Client: My target is a bacterial RapZ C-terminal domain-containing protein, and the site is a patch of loops and helices.

Target: MKNKLTVTINSFSYKRSLPEDKSGHGGGYIFDCRAIHNPGRYQEYKSLTGKDSEVIQFLNNEPEMARFLQHVYALVSQSVKKYIERDFNHLMVSFGCTGGQHRSVYCAEQLAKKLIKDFDVRINLNHIEQEIQKKLSS

Starting antibody Fv: VH: EVQLVQSGAEVKKPGSSVKVSCKASGGTSKHYVVSWVRQAPGQGLEWMGAIFNHWGKANYAQKFQGRVTITADESTSTAYMELSSLRSEDTAVYYCARFDGDDDGRTYWGQGTLVTVSS VL: NFMLTQPHSVSESPGKTVTISCTRSSGDIGKFWVQWYQQRPGSAPTTVIYEDDKRPSGVPDRFSGSIDSSSNSASLTISGLKTEDEADYYCQSWDSSVKSYIFGGGTKLTVL

Co-folded model of the target and the binder:
């Protein structure tokens, strides 16, 4: 019986260490979202994340983000196709921005939705900085 | 670096309207906010409303809802504030204030426009 | 709706340190950025602090901003006070419930 490929998708803050691939497969992709227009510069988005509709609308209307995700999907889907063919069991894809709050969270969510739609894979989605901030506020 | 130049001082009669312009130079962001803030003689700063370019719409303080209209013309890089049904209490210096997401995080202020409402 | 409350006036001697408070009446002050503006007599305001504690280029490092969650307040601190610092100072934050910017009432700083 073939193992289903697990794609681990992380969002993180560049203020912390890069995500570690604990599966033993040596990682995969790390994408830098910091070149995209930062909604976190605006007061109204400070307490929102890349999962909130207002931030999603902002980033959906950024041509730079659309072009970025187009290239991300092209690269990642090529690996996913090959990993499924070779019966590999794990691929890690990480998105970083300065705060780990808006752009990286949005990208991770968008990639997860696209991969689930297009492939028979298991998604493990981790918003690393958001989980840390939740723990600090409790 | 952004510079804001406002239209000149105006003297108005009660019941009339005023439209103040605010022309920006040096701004490159399509994601900006232009606020209109007034200051009556000897008083503090009072926010009237703003156009939020990243939302594509304006929002107004409750006190001015129905009397103020804030617009922007991107082809001329000019924002406008129109205040209708003027009263003597509307005598103030009117400032535009712009935040540009691609700049150094500061808000830039116009020089102010004195509007005097007198019978 | 919330208010930002500032002292009406503060005074201090040249070379000393002054702190101007800005207390938010409801909701967590830490959820939204606080800006500080300086307005000298007869002039338009200028930004001295943005994003709680950051200085625009050209603003001296003797100006600093901070947030105190326990008192639900922001503070502007000016060390090494100079006579040109005599001005009105306003704090400002965002009210997400009405999508409006809120200014404090302003503080007149006198340098004696």
């Amino acid at each position: 019986m073939k193992n289903k490929l697990t794609v681990t998708i992380n969002s993180f803050s560049y203020k912390r260490s890069l995500p570690e691939d604990k599966s033993g497969h040596g990682g995969g992709y790390i994408f830098d979202c910091r070149a995209i227009h930062n909604p976190g510069r605006y007061q109204e988005y400070k307490s929102l994340t890349g999962k909130d509709s207002e931030v999603i609308q902002f980033l959906n209307n950024e041509p730079e983000m659309a072009r970025f995700l187009q290239h991300v999907y092209a690269l990642v889907s090529q690996s996913v196709k090959k990993y499924i063919e070779r019966d590999f069991n794990h691929l890690m894809v990480s998105f970083g921005c300065t705060g780990g709050q808006h752009r990286s969270v949005y990208c991770a969510e968008q990639l997860a939705k696209k991969l689930i739609k297009d492939f028979d894979v298991r998604i493990n989605l981790n918003h690393i900085e958001q989980e840390i901030q939740k723990k600090l506020s409790s | 670096e952004v510079q804001l130049v406002q239209s000149g001082a105006e003297v108005k009669k009660p019941g009339s309207s005023v439209k103040v312009s605010c022309k920006a130079s040096g701004g490159t962001s399509k994601h900006y906010v232009v606020s209109w803030v007034r200051q009556a003689p000897g008083q503090g700063l009072e926010w009237m409303g703003a156009i939020f370019n990243h939302w594509g719409k304006a929002n107004y303080a409750q006190k001015f809802q129905g009397r103020v209209t804030i617009t922007a013309d991107e082809s001329t890089s000019t924002a406008y504030m129109e205040l209708s049904s003027l009263r003597s209490e509307d005598t103030a210096v009117y400032y535009c204030a712009r935040f540009d997401g691609d700049d150094d995080g500061r808000t830039y202020w116009g020089q102010g426009t004195l509007v005097t409402v007198s019978s | 709706n919330f208010m930002l409350t500032q002292p009406h006036s503060v005074s201090e001697s040249p070379g000393k340190t002054v702190t101007i408070s800005c207390t938010r009446s409801s909701g967590d002050i830490g959820k939204f950025w606080v800006q500080w503006y300086q307005q000298r007599p007869g002039s338009a305001p200028t930004t001295v602090i943005y994003e709680d504690d950051k200085r625009p280029s050209g603003v001296p490092d003797r100006f600093s901003g901070s947030i105190d969650s326990s008192s639900n307040s922001a503070s502007l601190t000016i060390s090494g006070l100079k006579t040109e610092d005599e001005a009105d100072y306003y704090c400002q934050s965002w009210d997400s419930s009405v999508k409006s910017y809120i200014f404090g009432g302003g503080t007149k700083l006198t340098v004696l």

How do they meet?

Consultant: Every structure and effect here is predicted; none comes from measurement. Numbering is sequential along each chain. Binder residues carry VH or VL, and unprefixed residues are the target's. VH packs against H37, Y42, E44 and F58 and hydrogen-bonds to R41 and Y45. VL surrounds Q43 and reaches E44, K46 and S47.

Client: Does VH H54I + VH F99N + VH G101H + VL Y101Q weaken the interaction?

Consultant: Yes, it is predicted to. Originally, VH H54 and VH F99 lie against Y42, the VH G101 backbone bonds to R41, and VL Y101 contacts Q43. Losing those rings may matter, but the variant cannot be placed reliably, so its contacts are unknown. The start remains the working design.

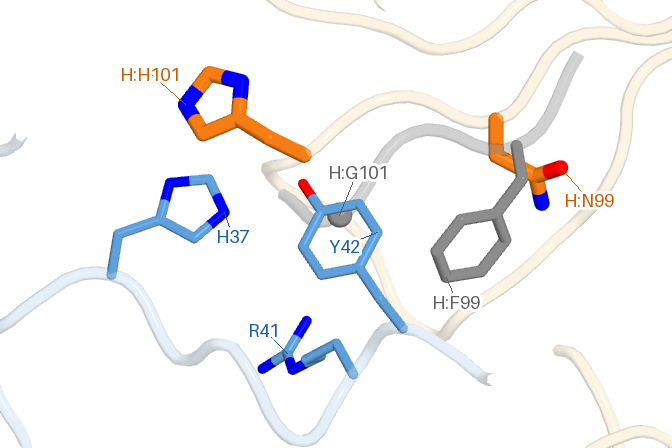
VH G101H + VH F99N are overlaid on the earlier pose near H37, R41 and Y42, with old side chains gray, new ones orange and target residues blue. These views use one predicted model apiece and draw its polar contacts as dashes; some don't hold up in repeat predictions, and the text doesn't count them.

Client: Does VH F99V + VL F32V retain less affinity than the working design?

Consultant: Yes, less is predicted, with no dependable binding mode. VH F99 rests on Y42, while VL F32 only brushes Q43, K46 and S47. Short, branched valines may fill those spaces poorly.

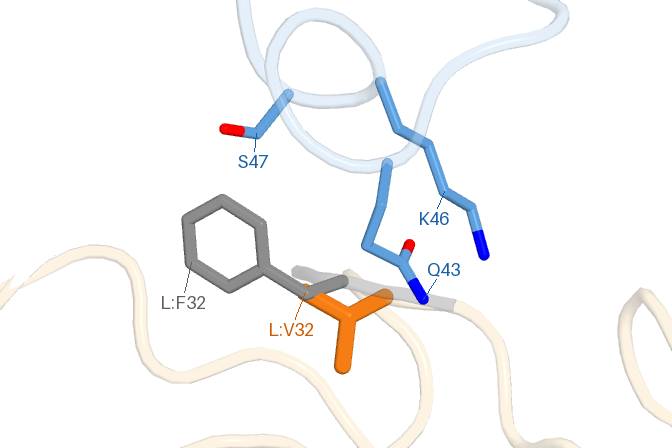
VL F32V is shown with Q43, K46 and S47.

Client: Would VH S29A + VH V33I + VL K31L + VL E51D be a stronger or weaker candidate?

Consultant: Weaker, the modelling suggests. Beforehand, VL K31 contacts S47, VL E51 grazes R41, and neither VH position steadily touches the target. The new placement is uncertain, and these contacts don't explain the loss.

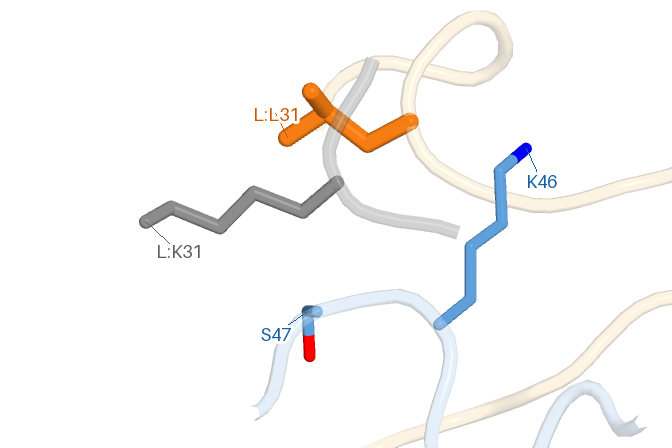
VL K31L appears beside K46 and S47.

Client: Where does VH Y32L stand relative to the working design?

Consultant: Behind it in predicted binding, with no settled pose. This CDR-H1 tyrosine hardly meets Y42, so direct contact explains little. Its ring may support the loop's shape.

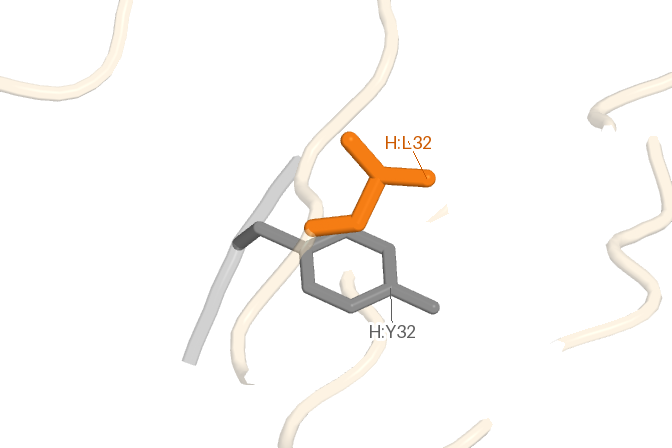
VH Y32L is shown with no target residue close enough to draw.

Client: Does VH F99L + VL G30S weaken the interaction?

Consultant: No, the modelled interaction tightens, and this becomes the working design. Both positions actually loosen: leucine only skims Y42, and serine loses glycine's backbone hydrogen bond to K46. However, VH F52 gains packing against E44, Y45 and F58. The interface may settle differently, though neither mutation can take sole credit.

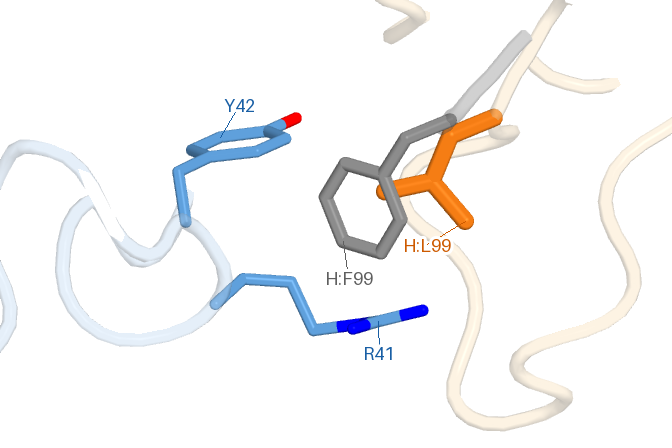
VH F99L is shown near R41 and Y42.

Client: Does VH F52I + VL S30Q + VL K31Y + VL W94T retain less affinity?

Consultant: Yes, far less is predicted. In the working design, VH F52 lies against Y42, E44, Y45 and F58, and VL W94 against Q43 and E44. VL S30 grazes K46, which the VL K31 backbone binds. No trustworthy pose emerges, but removing the aromatic packing is a plausible cause.

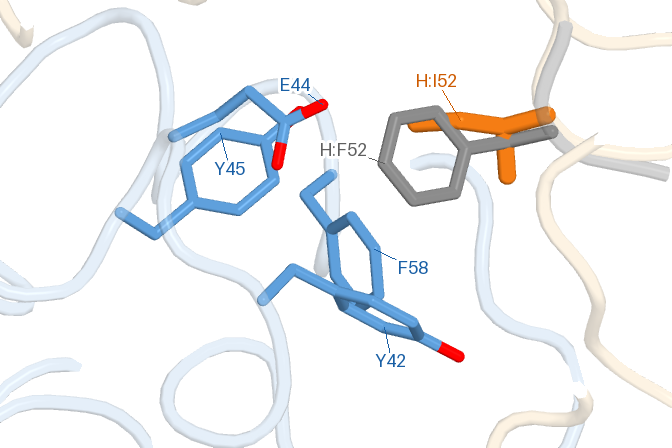
VH F52I is overlaid on the earlier pose among Y42, E44, Y45 and F58.

Client: Would VH G101D + VH G105D be stronger or weaker?

Consultant: Much weaker, by prediction, and its placement is unresolved. Both CDR-H3 glycines lightly touch R41. Aspartate could pair with arginine, but this loop is already acidic and may need glycine's small size or flexibility.

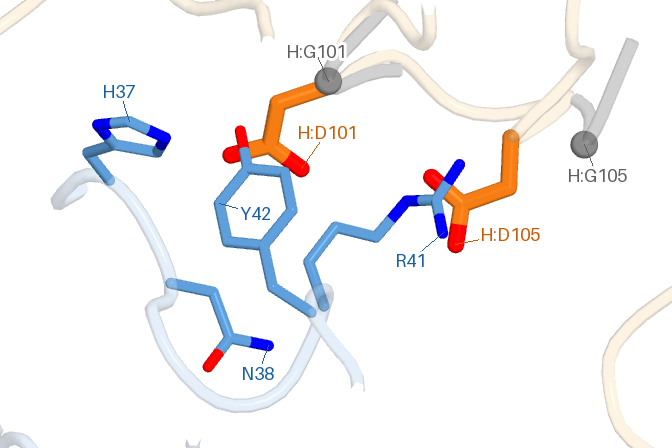
VH G101D + VH G105D are overlaid on the earlier pose near H37, R41 and Y42.

Client: Where does VH H31F stand?

Consultant: Far behind in computed binding. The histidine rests against H37, whereas phenylalanine yields no reliable pose. This lone mutation suggests that the position needs polar groups, which a purely hydrophobic ring lacks.

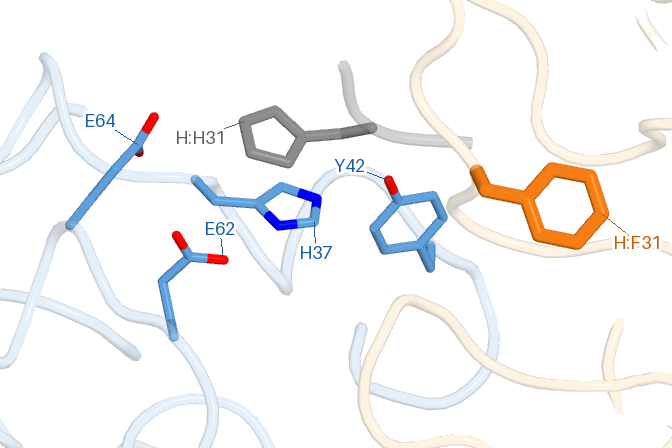
VH H31F is overlaid on the earlier pose beside H37, Y42, E62 and E64.

Client: Does VL W94Y weaken the interaction?

Consultant: No, it is predicted to tighten, so the mutation is kept. Tyrosine covers Q43 and E44 from CDR-L3, as tryptophan does. Elsewhere, the VH H31 and VH G101 backbones gain bonds to Y42, and VH H31 reaches F58. Meanwhile, VH H54 leaves F58, VL F32 leaves Q43, and VL K31 loses its K46 bond. The smaller ring may let the Fv seat better.

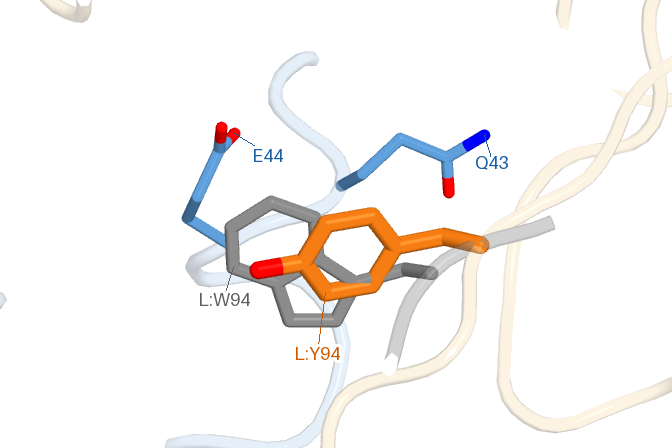
VL W94Y appears with Q43 and E44.

Client: Does VH H31R + VH A58K + VH R106E + VL Y101R retain less affinity?

Consultant: No, it is expected to hold more, and all four mutations join the working design. VH R31 trades histidine's contacts with Y42, F58 and E62 for an E64 salt bridge, packing against H37 and a bond to the A35 backbone. VL R101 swaps tyrosine's Q43 packing and E44 hydrogen bond for an E44 salt bridge. The other two positions make no lasting contact, before or after. VH H54 gains H37 and F58, while CDR-H3 loses bonds to H37 and R41. Charge pairing probably helps, but no mutation is isolated.

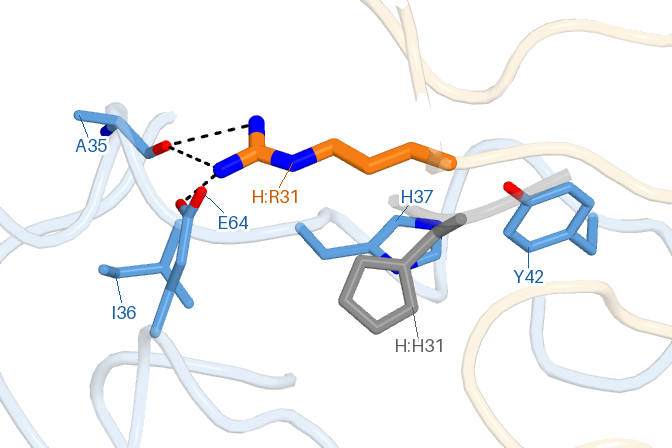
VH H31R is shown near A35, H37 and E64, with the old binder overlaid on the new pose.

Client: Would VH H54N + VH W55N + VH G105S + VL W33F be stronger or weaker?

Consultant: Weaker, it seems from the predictions. VH W55 spans Q57, F58 and N61, but asparagine keeps only N61. VH N54 and VL F33 lose bonds to the F58 and G40 backbones respectively, and VH F52 leaves F58. New bonds, including VH N54 to E62 and the VH S105 backbone to R41, apparently don't compensate.

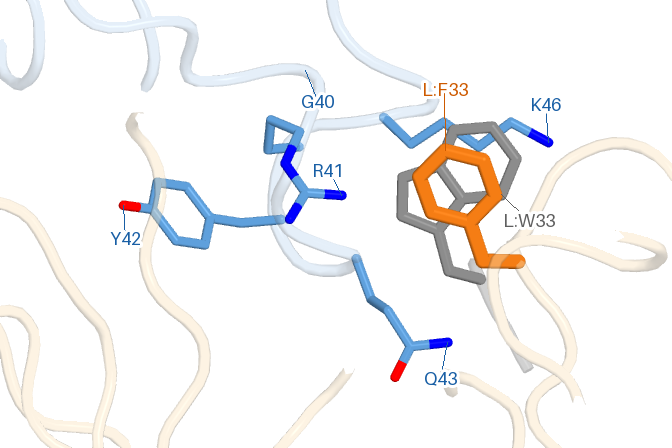
VL W33F is shown with G40, Q43 and K46.

Client: Where does VH R31L + VH F52S + VH H54L + VL D52A stand?

Consultant: Far behind in predicted binding, without a credible pose. It removes the charges pairing VH R31 with E64 and VL D52 with K46, along with rings that lie against F58. Any of these losses could contribute.

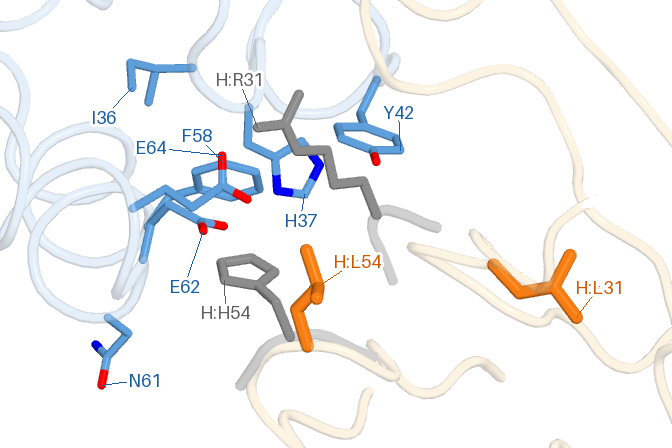
VH H54L + VH R31L are overlaid on the earlier pose near H37, F58, E62 and E64.

Client: Does VL K31H + VL W33D weaken the interaction?

Consultant: Yes, in the model it does. Aspartate gains a K46 salt bridge but gives up tryptophan's Q43 packing and bond to the G40 backbone. Histidine scarcely reaches lysine's partner S47, and VL S30 loses a K46 backbone bond that the working design has regained. The added charge seems a poor substitute for the indole ring.

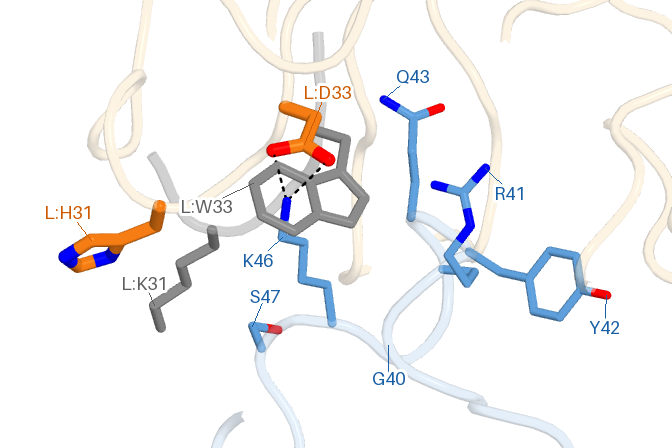
VL W33D + VL K31H appear with G40, Q43, K46 and S47.

Client: Does VH G101L + VL E51Y retain less affinity?

Consultant: Yes, far less is expected. Leucine touches R41 and Y42, and its backbone bond moves from Y42 to R41. Tyrosine still contacts R41 and bonds to its backbone, but glutamate's salt bridge disappears. VH F52 leaves Y45 and F58, and VH H54 leaves H37. These losses probably outweigh the gains, which include new bonds to E62.

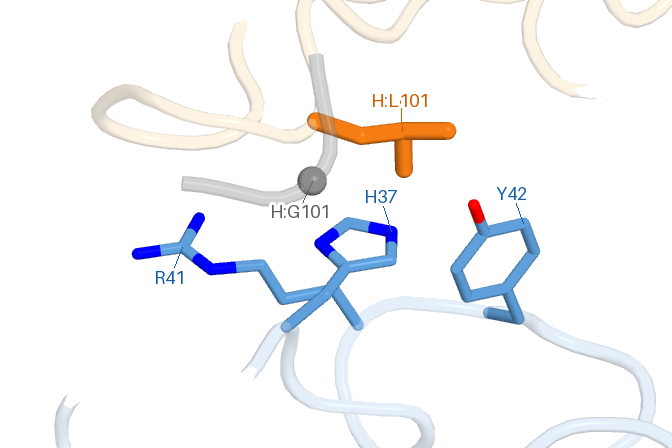
VH G101L is shown beside H37, R41 and Y42.

Client: Would VH H54T + VH W55Q be stronger or weaker?

Consultant: Much weaker, as modelled. Together, the original CDR-H2 rings cover H37, Q57, F58, N61 and E62. Both replacements hydrogen-bond to H37 and E62, but only glutamine still packs, against F58 and N61, and VH F52 loses Y45. Broad ring contact appears more valuable here than extra hydrogen bonds.

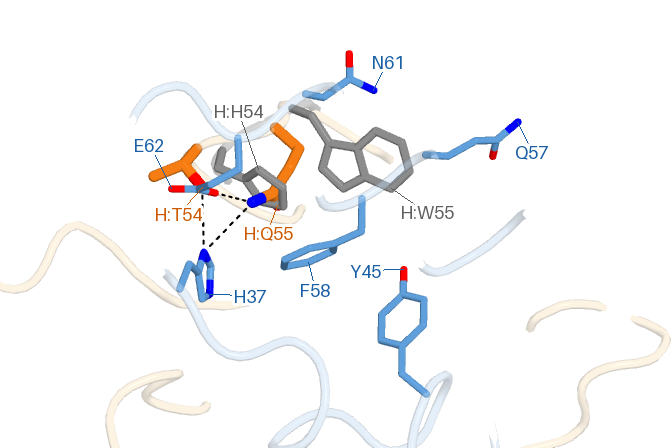
VH W55Q + VH H54T appear with H37, Q57, F58, N61 and E62.

Client: Which design comes out best overall?

Consultant: The one carrying VH H31R + VH A58K + VH F99L + VH R106E + VL G30S + VL W94Y + VL Y101R. Its predicted binding is far better than the start's, with moderate confidence in the interface.

Final design: VH: EVQLVQSGAEVKKPGSSVKVSCKASGGTSKRYVVSWVRQAPGQGLEWMGAIFNHWGKKNYAQKFQGRVTITADESTSTAYMELSSLRSEDTAVYYCARLDGDDDGETYWGQGTLVTVSS VL: NFMLTQPHSVSESPGKTVTISCTRSSGDISKFWVQWYQQRPGSAPTTVIYEDDKRPSGVPDRFSGSIDSSSNSASLTISGLKTEDEADYYCQSYDSSVKSRIFGGGTKLTVL

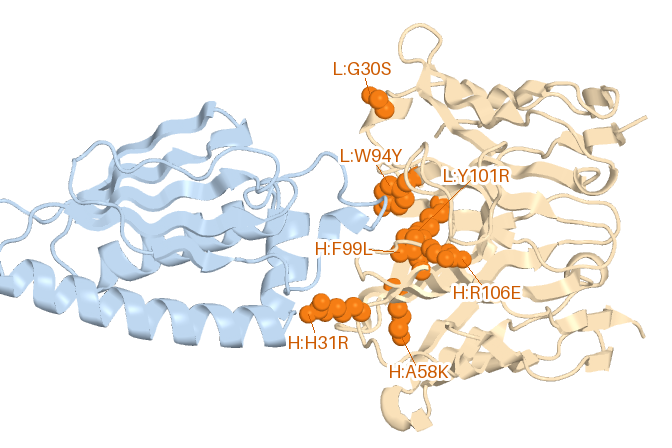
The final complex shows the target in pale blue and the binder in pale orange, with side chains that differ from the start as orange spheres.

Client: What does this target want from a binder?

Consultant: The predictions favor aromatic packing flanked by matched charges. The rings of VH F52, VH H54 and VH W55 gather around F58, while VL W33 and VL Y94 cover Q43 and its neighbours. VH R31 and VL R101 offer positive charge to E64 and E44, and acidic VL E51 and VL D52 meet R41 and K46. At Y42, the favored design has hydrophobic VH L99 and a backbone bond from VH G101.

Single mutations support tyrosine over tryptophan at VL 94 and argue against VH Y32L and VH H31F. The remaining advice rests on combined mutations: avoid replacing the CDR-H2 rings or VL W33 with small polar residues, neutralizing the paired charges, or adding bulk or negative charge at VH G101.